Side-chain edits at a nanobody interface with a zinc-transporting ATPase

A site made of helix and loop poses a mixed chemical problem: a binder must cover nonpolar side chains while finding hydrogen-bond partners for the polar groups it shields from water. Here the site belongs to a zinc-transporting ATPase from Flavobacteriia, possibly represented by just one domain, and the binder is a nanobody. All structures and outcomes below are predictions of a structural model, plausible but not verified by measurement.

Target sequence: MKTRILLWVALSFFGLTTASAQQAPNKNKKVEFAVGGNCEQCKARIEKAAYSVKGVKSANWNIKSGNMTLIFDERKCSESDVQKAIAKVGHDAGKERADDEVYNKLHLCCLYQRLP

Starting nanobody sequence: QVQLVESGGGLVQAGGSLRLSCAASGRTSSILAMGWFRQAPGKEREIVGAINWSTGSTYYADSVRGRVTISRDYAQNTVYLQMNSLKPEDTAVYYCAADLLPSGGSYRSYRYGDYWGQGTQVTVSS

Modelled complex:
């Protein structure tokens, strides 16, 4: 009298989770952000601050546009790390506002109109 | 060293306009910036605004933004302060200041210049 064999075919999907692009950091990440400043002395200070952050490969602040073009290694630093370094020397950078005490210590020649 | 001479102060009615001038002489090739400050009776000296000498970039204090314009004559080493829509609260002694390349001195003031004029009185009557 009848034996019913129930064959359960378990489709085992091997969880080949591909390593997401999030695990492959960009060693040459390029970003642009606004930096407050007005002159060549500001440019020197801003770029020096940017280059002080380990992992920065290129930092160019354009006086006329007020924009920083930054290339950096995402394994070593972030855009925020660079913006904070620039703000620490008195220059508003992207989302980072320079401390008012530091800004107010800039020489008369370096007072730029603050970013919004 | 530089010498700074302000001119153009006086008595003006509220709503009026006045133009101050400041001529620099002496070591003028070293000027980095010039600016205007004011001191009302019983108040601390405050910045009105500044101009970077080589770029012409300006800064204005919030209390005067939109009512004043700083300009320069680069060849004559003269800075101007155009003041419009004057209010009685603008009554003060106005000082010209200059920031120079250091020649062995130190920067002690961070919003203040190294050199100052004698000041010119501006009085705004209601």
């Amino acid at each position: 009298m009848k034996t019913r064999i129930l064959l359960w075919v378990a489709l085992s999907f091997f969880g080949l989770t591909t390593a997401s692009a999030q695990q492959a950091p960009n060693k040459n990440k390029k970003v642009e952000f606004a930096v407050g400043g007005n002159c060549e002395q500001c440019k020197a200070r801003i770029e020096k601050a940017a280059y002080s952050v380990k992992g920065v490969k290129s930092a160019n602040w354009n006086i006329k546009s007020g924009n920083m073009t930054l290339i950096f290694d995402e394994r070593k630093c972030s855009e925020s790390d660079v913006q904070k370094a620039i703000a620490k020397v008195g220059h508003d950078a992207g989302k980072e506002r320079a401390d008012d005490e530091v800004y107010n210590k800039l020489h008369l020649c370096c007072l730029y109109q603050r970013l919004p | 060293q530089v010498q700074l001479v302000e001119s153009g102060g006086g008595l003006v009615q509220a709503g009026g306009s006045l133009r101050l001038s400041c001529a620099a002489s002496g070591r003028t090739s070293s000027i980095l910036a010039m600016g205007w400050f004011r001191q009302a009776p019983g108040k601390e000296r405050e910045i009105v605004g500044a101009i970077n000498w080589s770029t012409g970039s300006t800064y204005y204090a919030d209390s005067v933004r939109g009512r004043v314009t700083i300009s320069r004559d680069y060849a004559q080493n003269t800075v101007y302060l155009q003041m419009n829509s004057l209010k009685p609260e603008d009554t003060a002694v106005y000082y010209c200041a200059a920031d120079l390349l250091p020649s062995g001195g130190s920067y002690r003031s961070y919003r203040y210049g190294d050199y100052w004029g004698q000041g010119t009185q501006v009085t705004v009557s209601s």

Numbering runs sequentially along each chain and follows no antibody scheme. At the start, binder L32 and A33, in the first binding loop (CDR1), rest against target C109, while binder A33, F37, A50 and D99 surround target L108. Binder N52 in CDR2 hydrogen-bonds to the target backbone at C109, and D99 in CDR3 does so at L108 and C109. Binder Y59 lies against target L111, and the backbone of binder Y60 bonds to target Q113. Each round makes one edit to the parent sequence, the best design so far, and is judged against it.

Round 1 changes D to E at position 99 in CDR3, and the nanobody ends up with better predicted binding. Like aspartate, glutamate touches target L108 and bonds to the backbone of L108 and C109, but it also contacts and hydrogen-bonds to target H107. Binder R108 and R111 gain contacts with H107 too, and R111 bonds to the backbone of target N104. The extra methylene probably lets the carboxylate reach a further partner without leaving the old ones. E99 is carried forward.

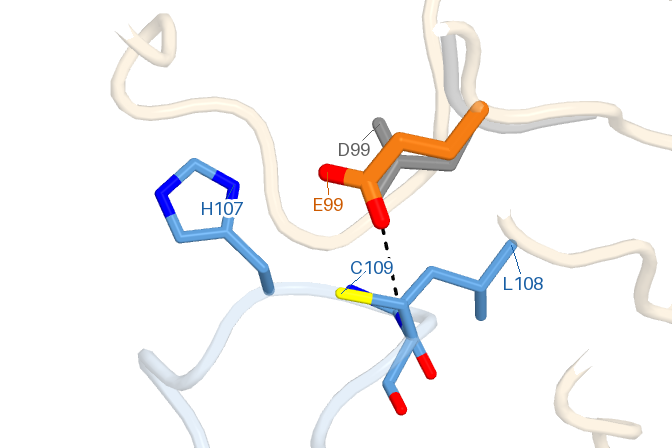
The D to E edit at position 99, with the old side chain in gray, the new one in orange and target H107, L108 and C109 in blue. Only one of the repeated predictions is pictured each time, with dashes for its possible hydrogen bonds; the discussion ignores those that don't recur across predictions.

In round 2, Y to L at position 59 in CDR2 is a large step backward from the parent sequence in predicted binding. The tyrosine lies against target Y103 and L111, whereas with leucine the model cannot place the nanobody reliably. There are no new contacts to interpret, but nonpolar character alone seems an inadequate substitute for the broad phenol ring. Y59 stays.

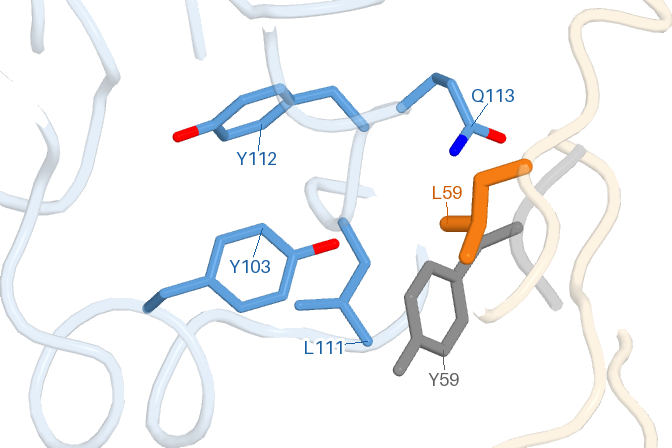
The Y to L edit at position 59, with target Y103, L111, Y112 and Q113.

For round 3, S to L at position 57 in CDR2, the model expects binding to rise sharply. Both residues contact target N38, though leucine may cover it more fully. Elsewhere, binder Y59 trades target Y103 for Y112, binder E99 settles against target C109, and binder R111 gives up its contacts with target H107 and the N104 backbone. The gain may therefore reflect a shift in overall fit as well as local packing. L57 joins the parent sequence.

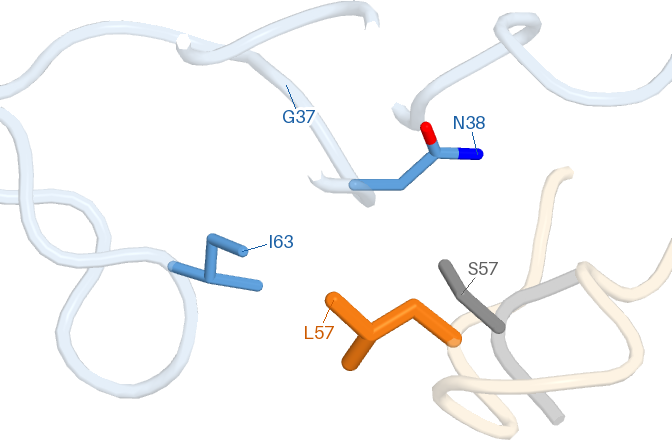
The S to L edit at position 57, with target G37, N38 and I63.

With N to I at position 52 in round 4, the nanobody is predicted to bind far worse. Isoleucine touches target C109, but its hydrocarbon side chain cannot replace the asparagine's hydrogen bond to that residue's backbone. Binder T55 also loses its hold on target N38 and C39, and binder Y59 leaves target Y112. This suggests that the amide helps position CDR2 against the target. The edit is dropped.

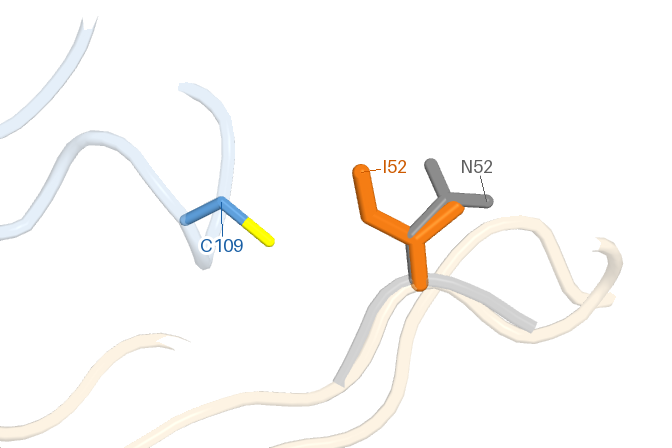
The N to I edit at position 52, with target C109 and the old binder superimposed on the new pose.

In terms of modelled binding, A to W at position 50 in round 5 is a major setback. This CDR2 alanine sits directly against target L108. Tryptophan keeps that contact, bonds to the L108 backbone and reaches target L111, but binder A33 loses L108 and binder R111 loses target N104 and L111. The bulky indole probably makes its own contacts by crowding out those of its neighbors. A50 is retained.

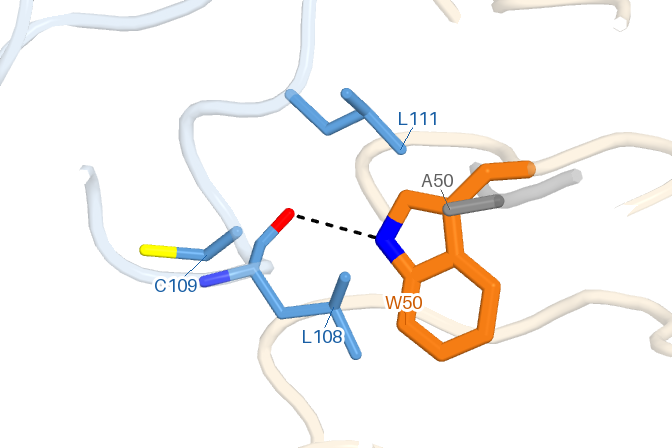
The A to W edit at position 50, with target L108, C109 and L111.

For L to R at position 57 in round 6, the model expects binding to fall. Arginine still meets target N38, adds contact with I63 and hydrogen-bonds to the target backbone at G37, I63 and K64. Those bonds may not repay the cost of immobilizing a flexible, charged side chain and partly removing it from water, a cost that leucine largely avoids. L57 remains.

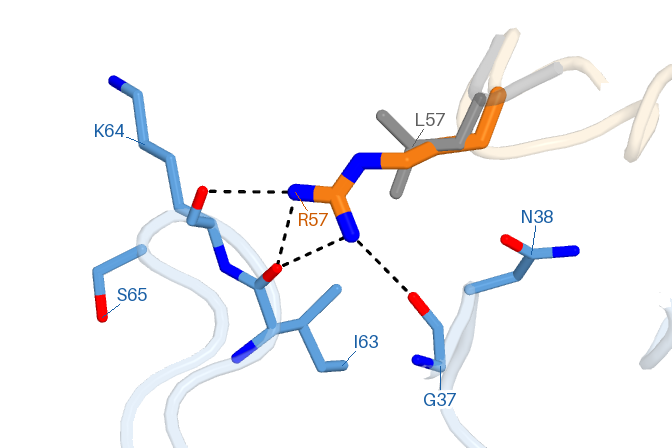
The L to R edit at position 57, with target G37, N38, I63, K64 and S65.

Round 7 changes E to Y at position 99, and computed binding ends up much weaker. Tyrosine lies against the same target residues, H107, L108 and C109, but makes none of the glutamate's hydrogen bonds. Binder R111 also parts from target N104 and L111. This stretch of the target appears to need the hydrogen-bond acceptors of a carboxylate more than added bulk. The parent sequence keeps E99.

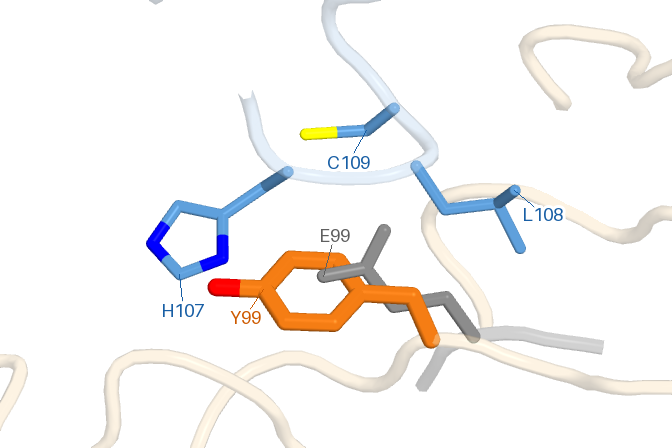
The E to Y edit at position 99, with target H107, L108 and C109.

In round 8, A to L at position 97, at the base of CDR3, is neither a gain nor a loss in predicted binding. Alanine only grazes target L108, while leucine rests fully against it. Binder R111, however, loses its hydrogen bond to target N104 and its packing against N104 and L111, so the effects may cancel. The edit is not adopted.

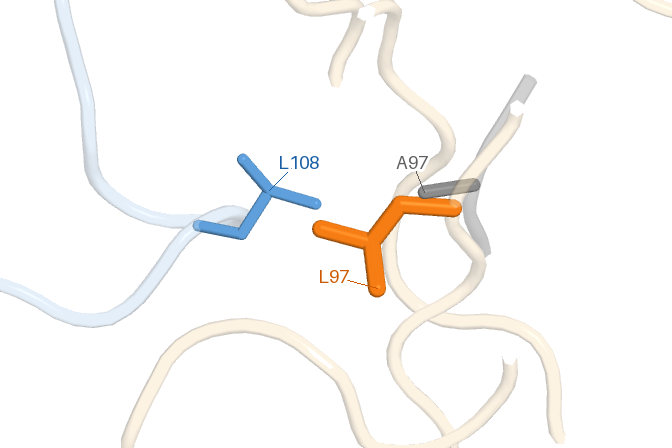
The A to L edit at position 97, with target L108.

For round 9, R to D at position 111 in CDR3, binding is expected to weaken. The arginine hydrogen-bonds to target N104, lies against target N104 and L111, and pairs backbone to backbone with target L106. Aspartate makes no lasting contact, plausibly because it is short and lacks arginine's hydrogen-bond donors. Binder R111 is kept.

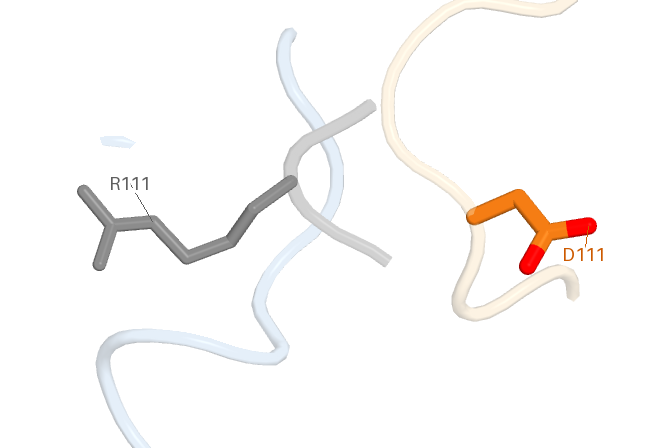
The R to D edit at position 111, with the old binder superimposed on the new pose and no target residue near enough to draw.

With Y to E at position 59 in round 10, the nanobody ends up binding far worse in the model. In the parent sequence the tyrosine spans target L111, Y112 and Q113, but with glutamate no dependable arrangement of the complex emerges. Since leucine fares similarly, loss of the tyrosine ring is a likelier common cause than the added charge. The edit is discarded.

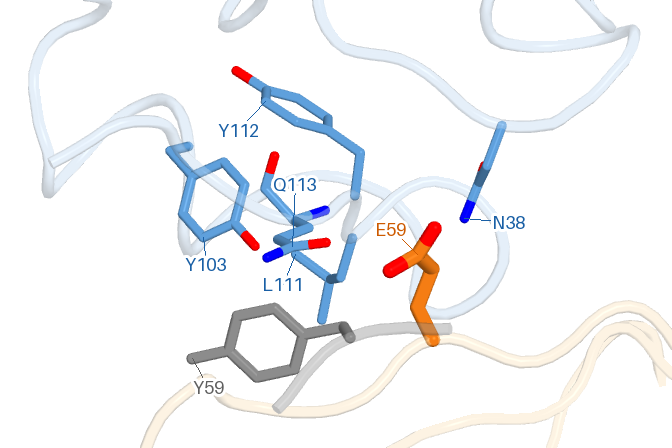
The Y to E edit at position 59, with target N38, Y103, L111, Y112 and Q113.

In terms of predicted binding, Y to K at position 107 in round 11 is an improvement over the parent sequence. Neither residue at this CDR3 position holds a persistent contact with the target, so the contacts do not explain the result. Binder K107 is carried forward.

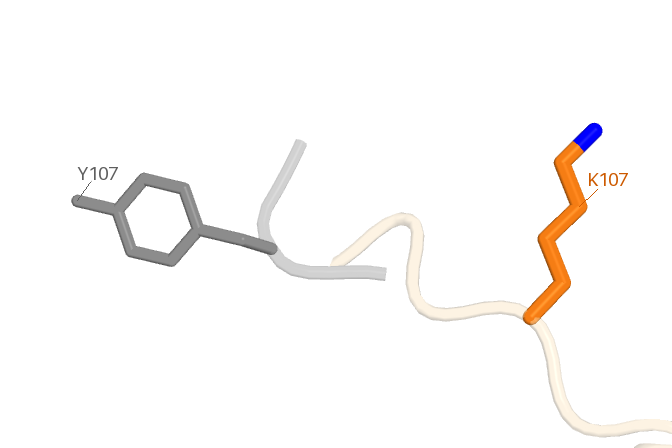
The Y to K edit at position 107, with the old binder superimposed on the new pose and no target residue near enough to draw.

For S to D at position 54 in round 12, the model expects binding to hold. Neither side chain engages the target consistently, which may be why this CDR2 position tolerates a negative charge without profiting from it. The parent sequence retains S54.

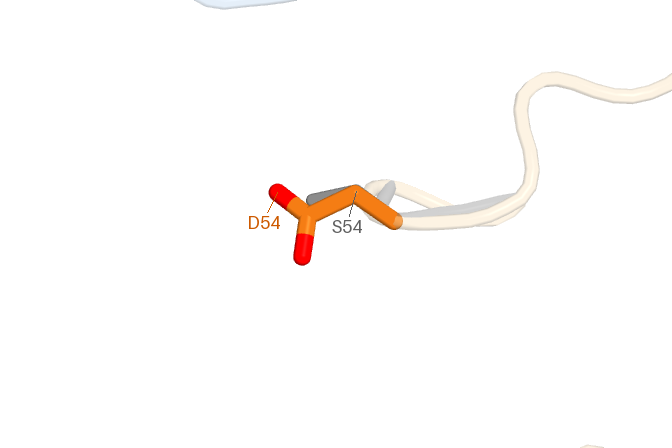
The S to D edit at position 54, with no target residue near enough to draw.

Round 13 changes R to G at position 111, leaving the nanobody with worse predicted binding. The arginine's hydrogen bond and packing with target N104 give way to glancing contacts with target N104, L106, L108 and L111. As with aspartate, the loss of a long hydrogen-bond donor is a plausible cause, and glycine may also loosen the loop. Arginine stays.

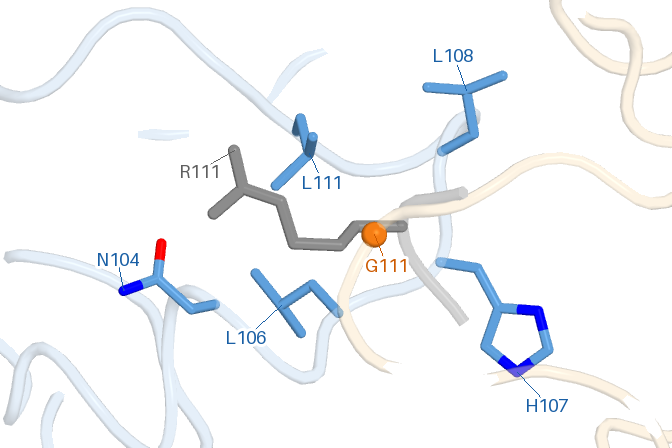
The R to G edit at position 111, with target N104, L106, H107, L108 and L111.

In round 14, N to G at position 52 is a large step backward in computed binding. The hydrogen bond to the backbone of target C109 disappears, and glycine offers no stable contact in its place. Binder T55 also exchanges target C39 for I63. Glycine and isoleucine differ greatly in size yet both do poorly, which points to the missing amide. N52 is retained.

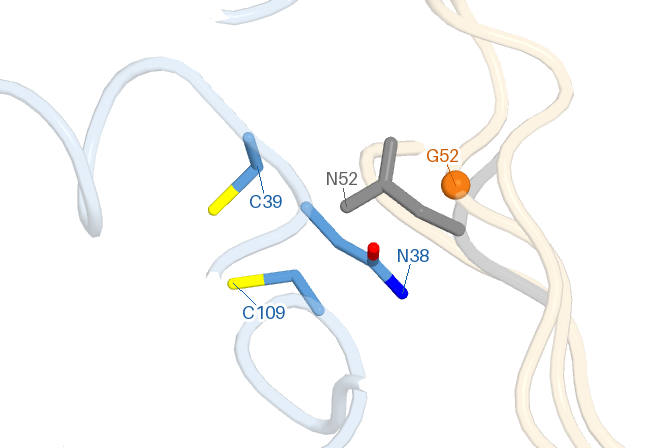
The N to G edit at position 52, with target N38, C39 and C109.

For round 15, E to D at position 99, the model expects binding to decline. Aspartate still touches target L108 and bonds to the C109 backbone, but it loses target H107, the bond to the L108 backbone and the packing against C109. This reversal of round 1 supports the inference that the carboxylate's reach matters, also with binder L57 and K107 present. E99 stays.

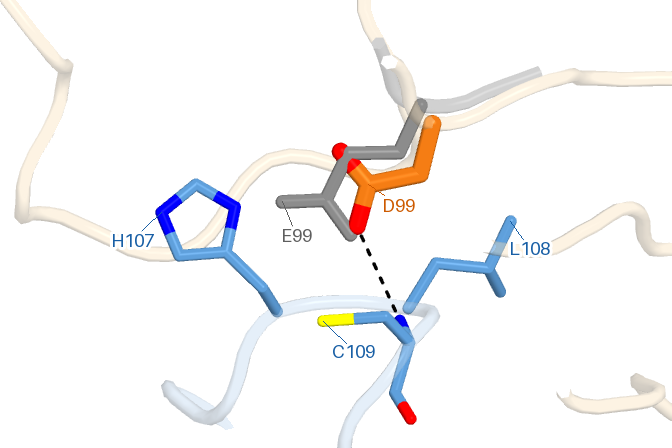
The E to D edit at position 99, with target H107, L108 and C109.

The best design overall comes from round 11 and combines D to E at position 99, S to L at position 57 and Y to K at position 107. It is predicted to bind far better than the starting nanobody, and its interface is modelled with confidence.

Final nanobody sequence: QVQLVESGGGLVQAGGSLRLSCAASGRTSSILAMGWFRQAPGKEREIVGAINWSTGLTYYADSVRGRVTISRDYAQNTVYLQMNSLKPEDTAVYYCAAELLPSGGSKRSYRYGDYWGQGTQVTVSS

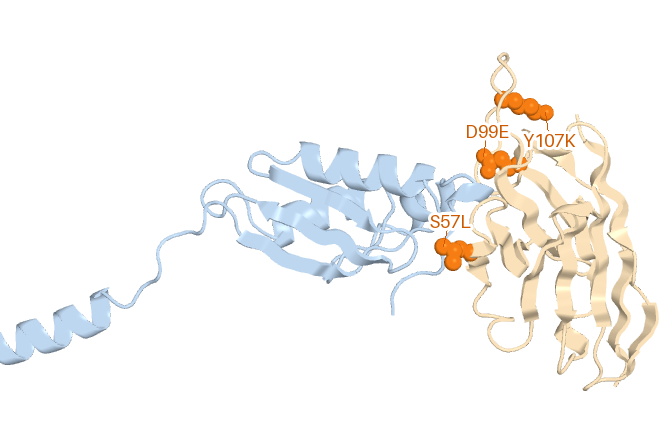
The whole final complex, with the target in pale blue, the binder in pale orange and the side chains that differ from the start as orange spheres.

Taken together, the predictions favor a binder that fits closely around target L108 and C109 while hydrogen-bonding to their backbone. At binder position 99 they favor glutamate, whose carboxylate also reaches target H107, over the shorter aspartate and especially over tyrosine. They favor the asparagine amide at position 52 and a small side chain at position 50, which shares target L108 with binder A33. Around this center, the preferred binder residues are tyrosine at 59 across target L111, Y112 and Q113, nonpolar leucine at 57 against target N38, and a long hydrogen-bond donor, arginine, at 111 facing target N104. Binder T55, Y60, R65 and Y110 also contact the target, although no edit tests them.

Lysine is preferred to tyrosine at binder position 107 for no evident structural reason, while aspartate at 54 and leucine at 97 make little predicted difference. The changes to avoid most, according to the model, are removing the ring at 59, giving up the hydrogen bonds at 52 or 99, and placing a bulky ring at 50. Extra contacts are not sufficient in themselves, since tryptophan at 50 and arginine at 57 both add hydrogen bonds and both lower predicted binding.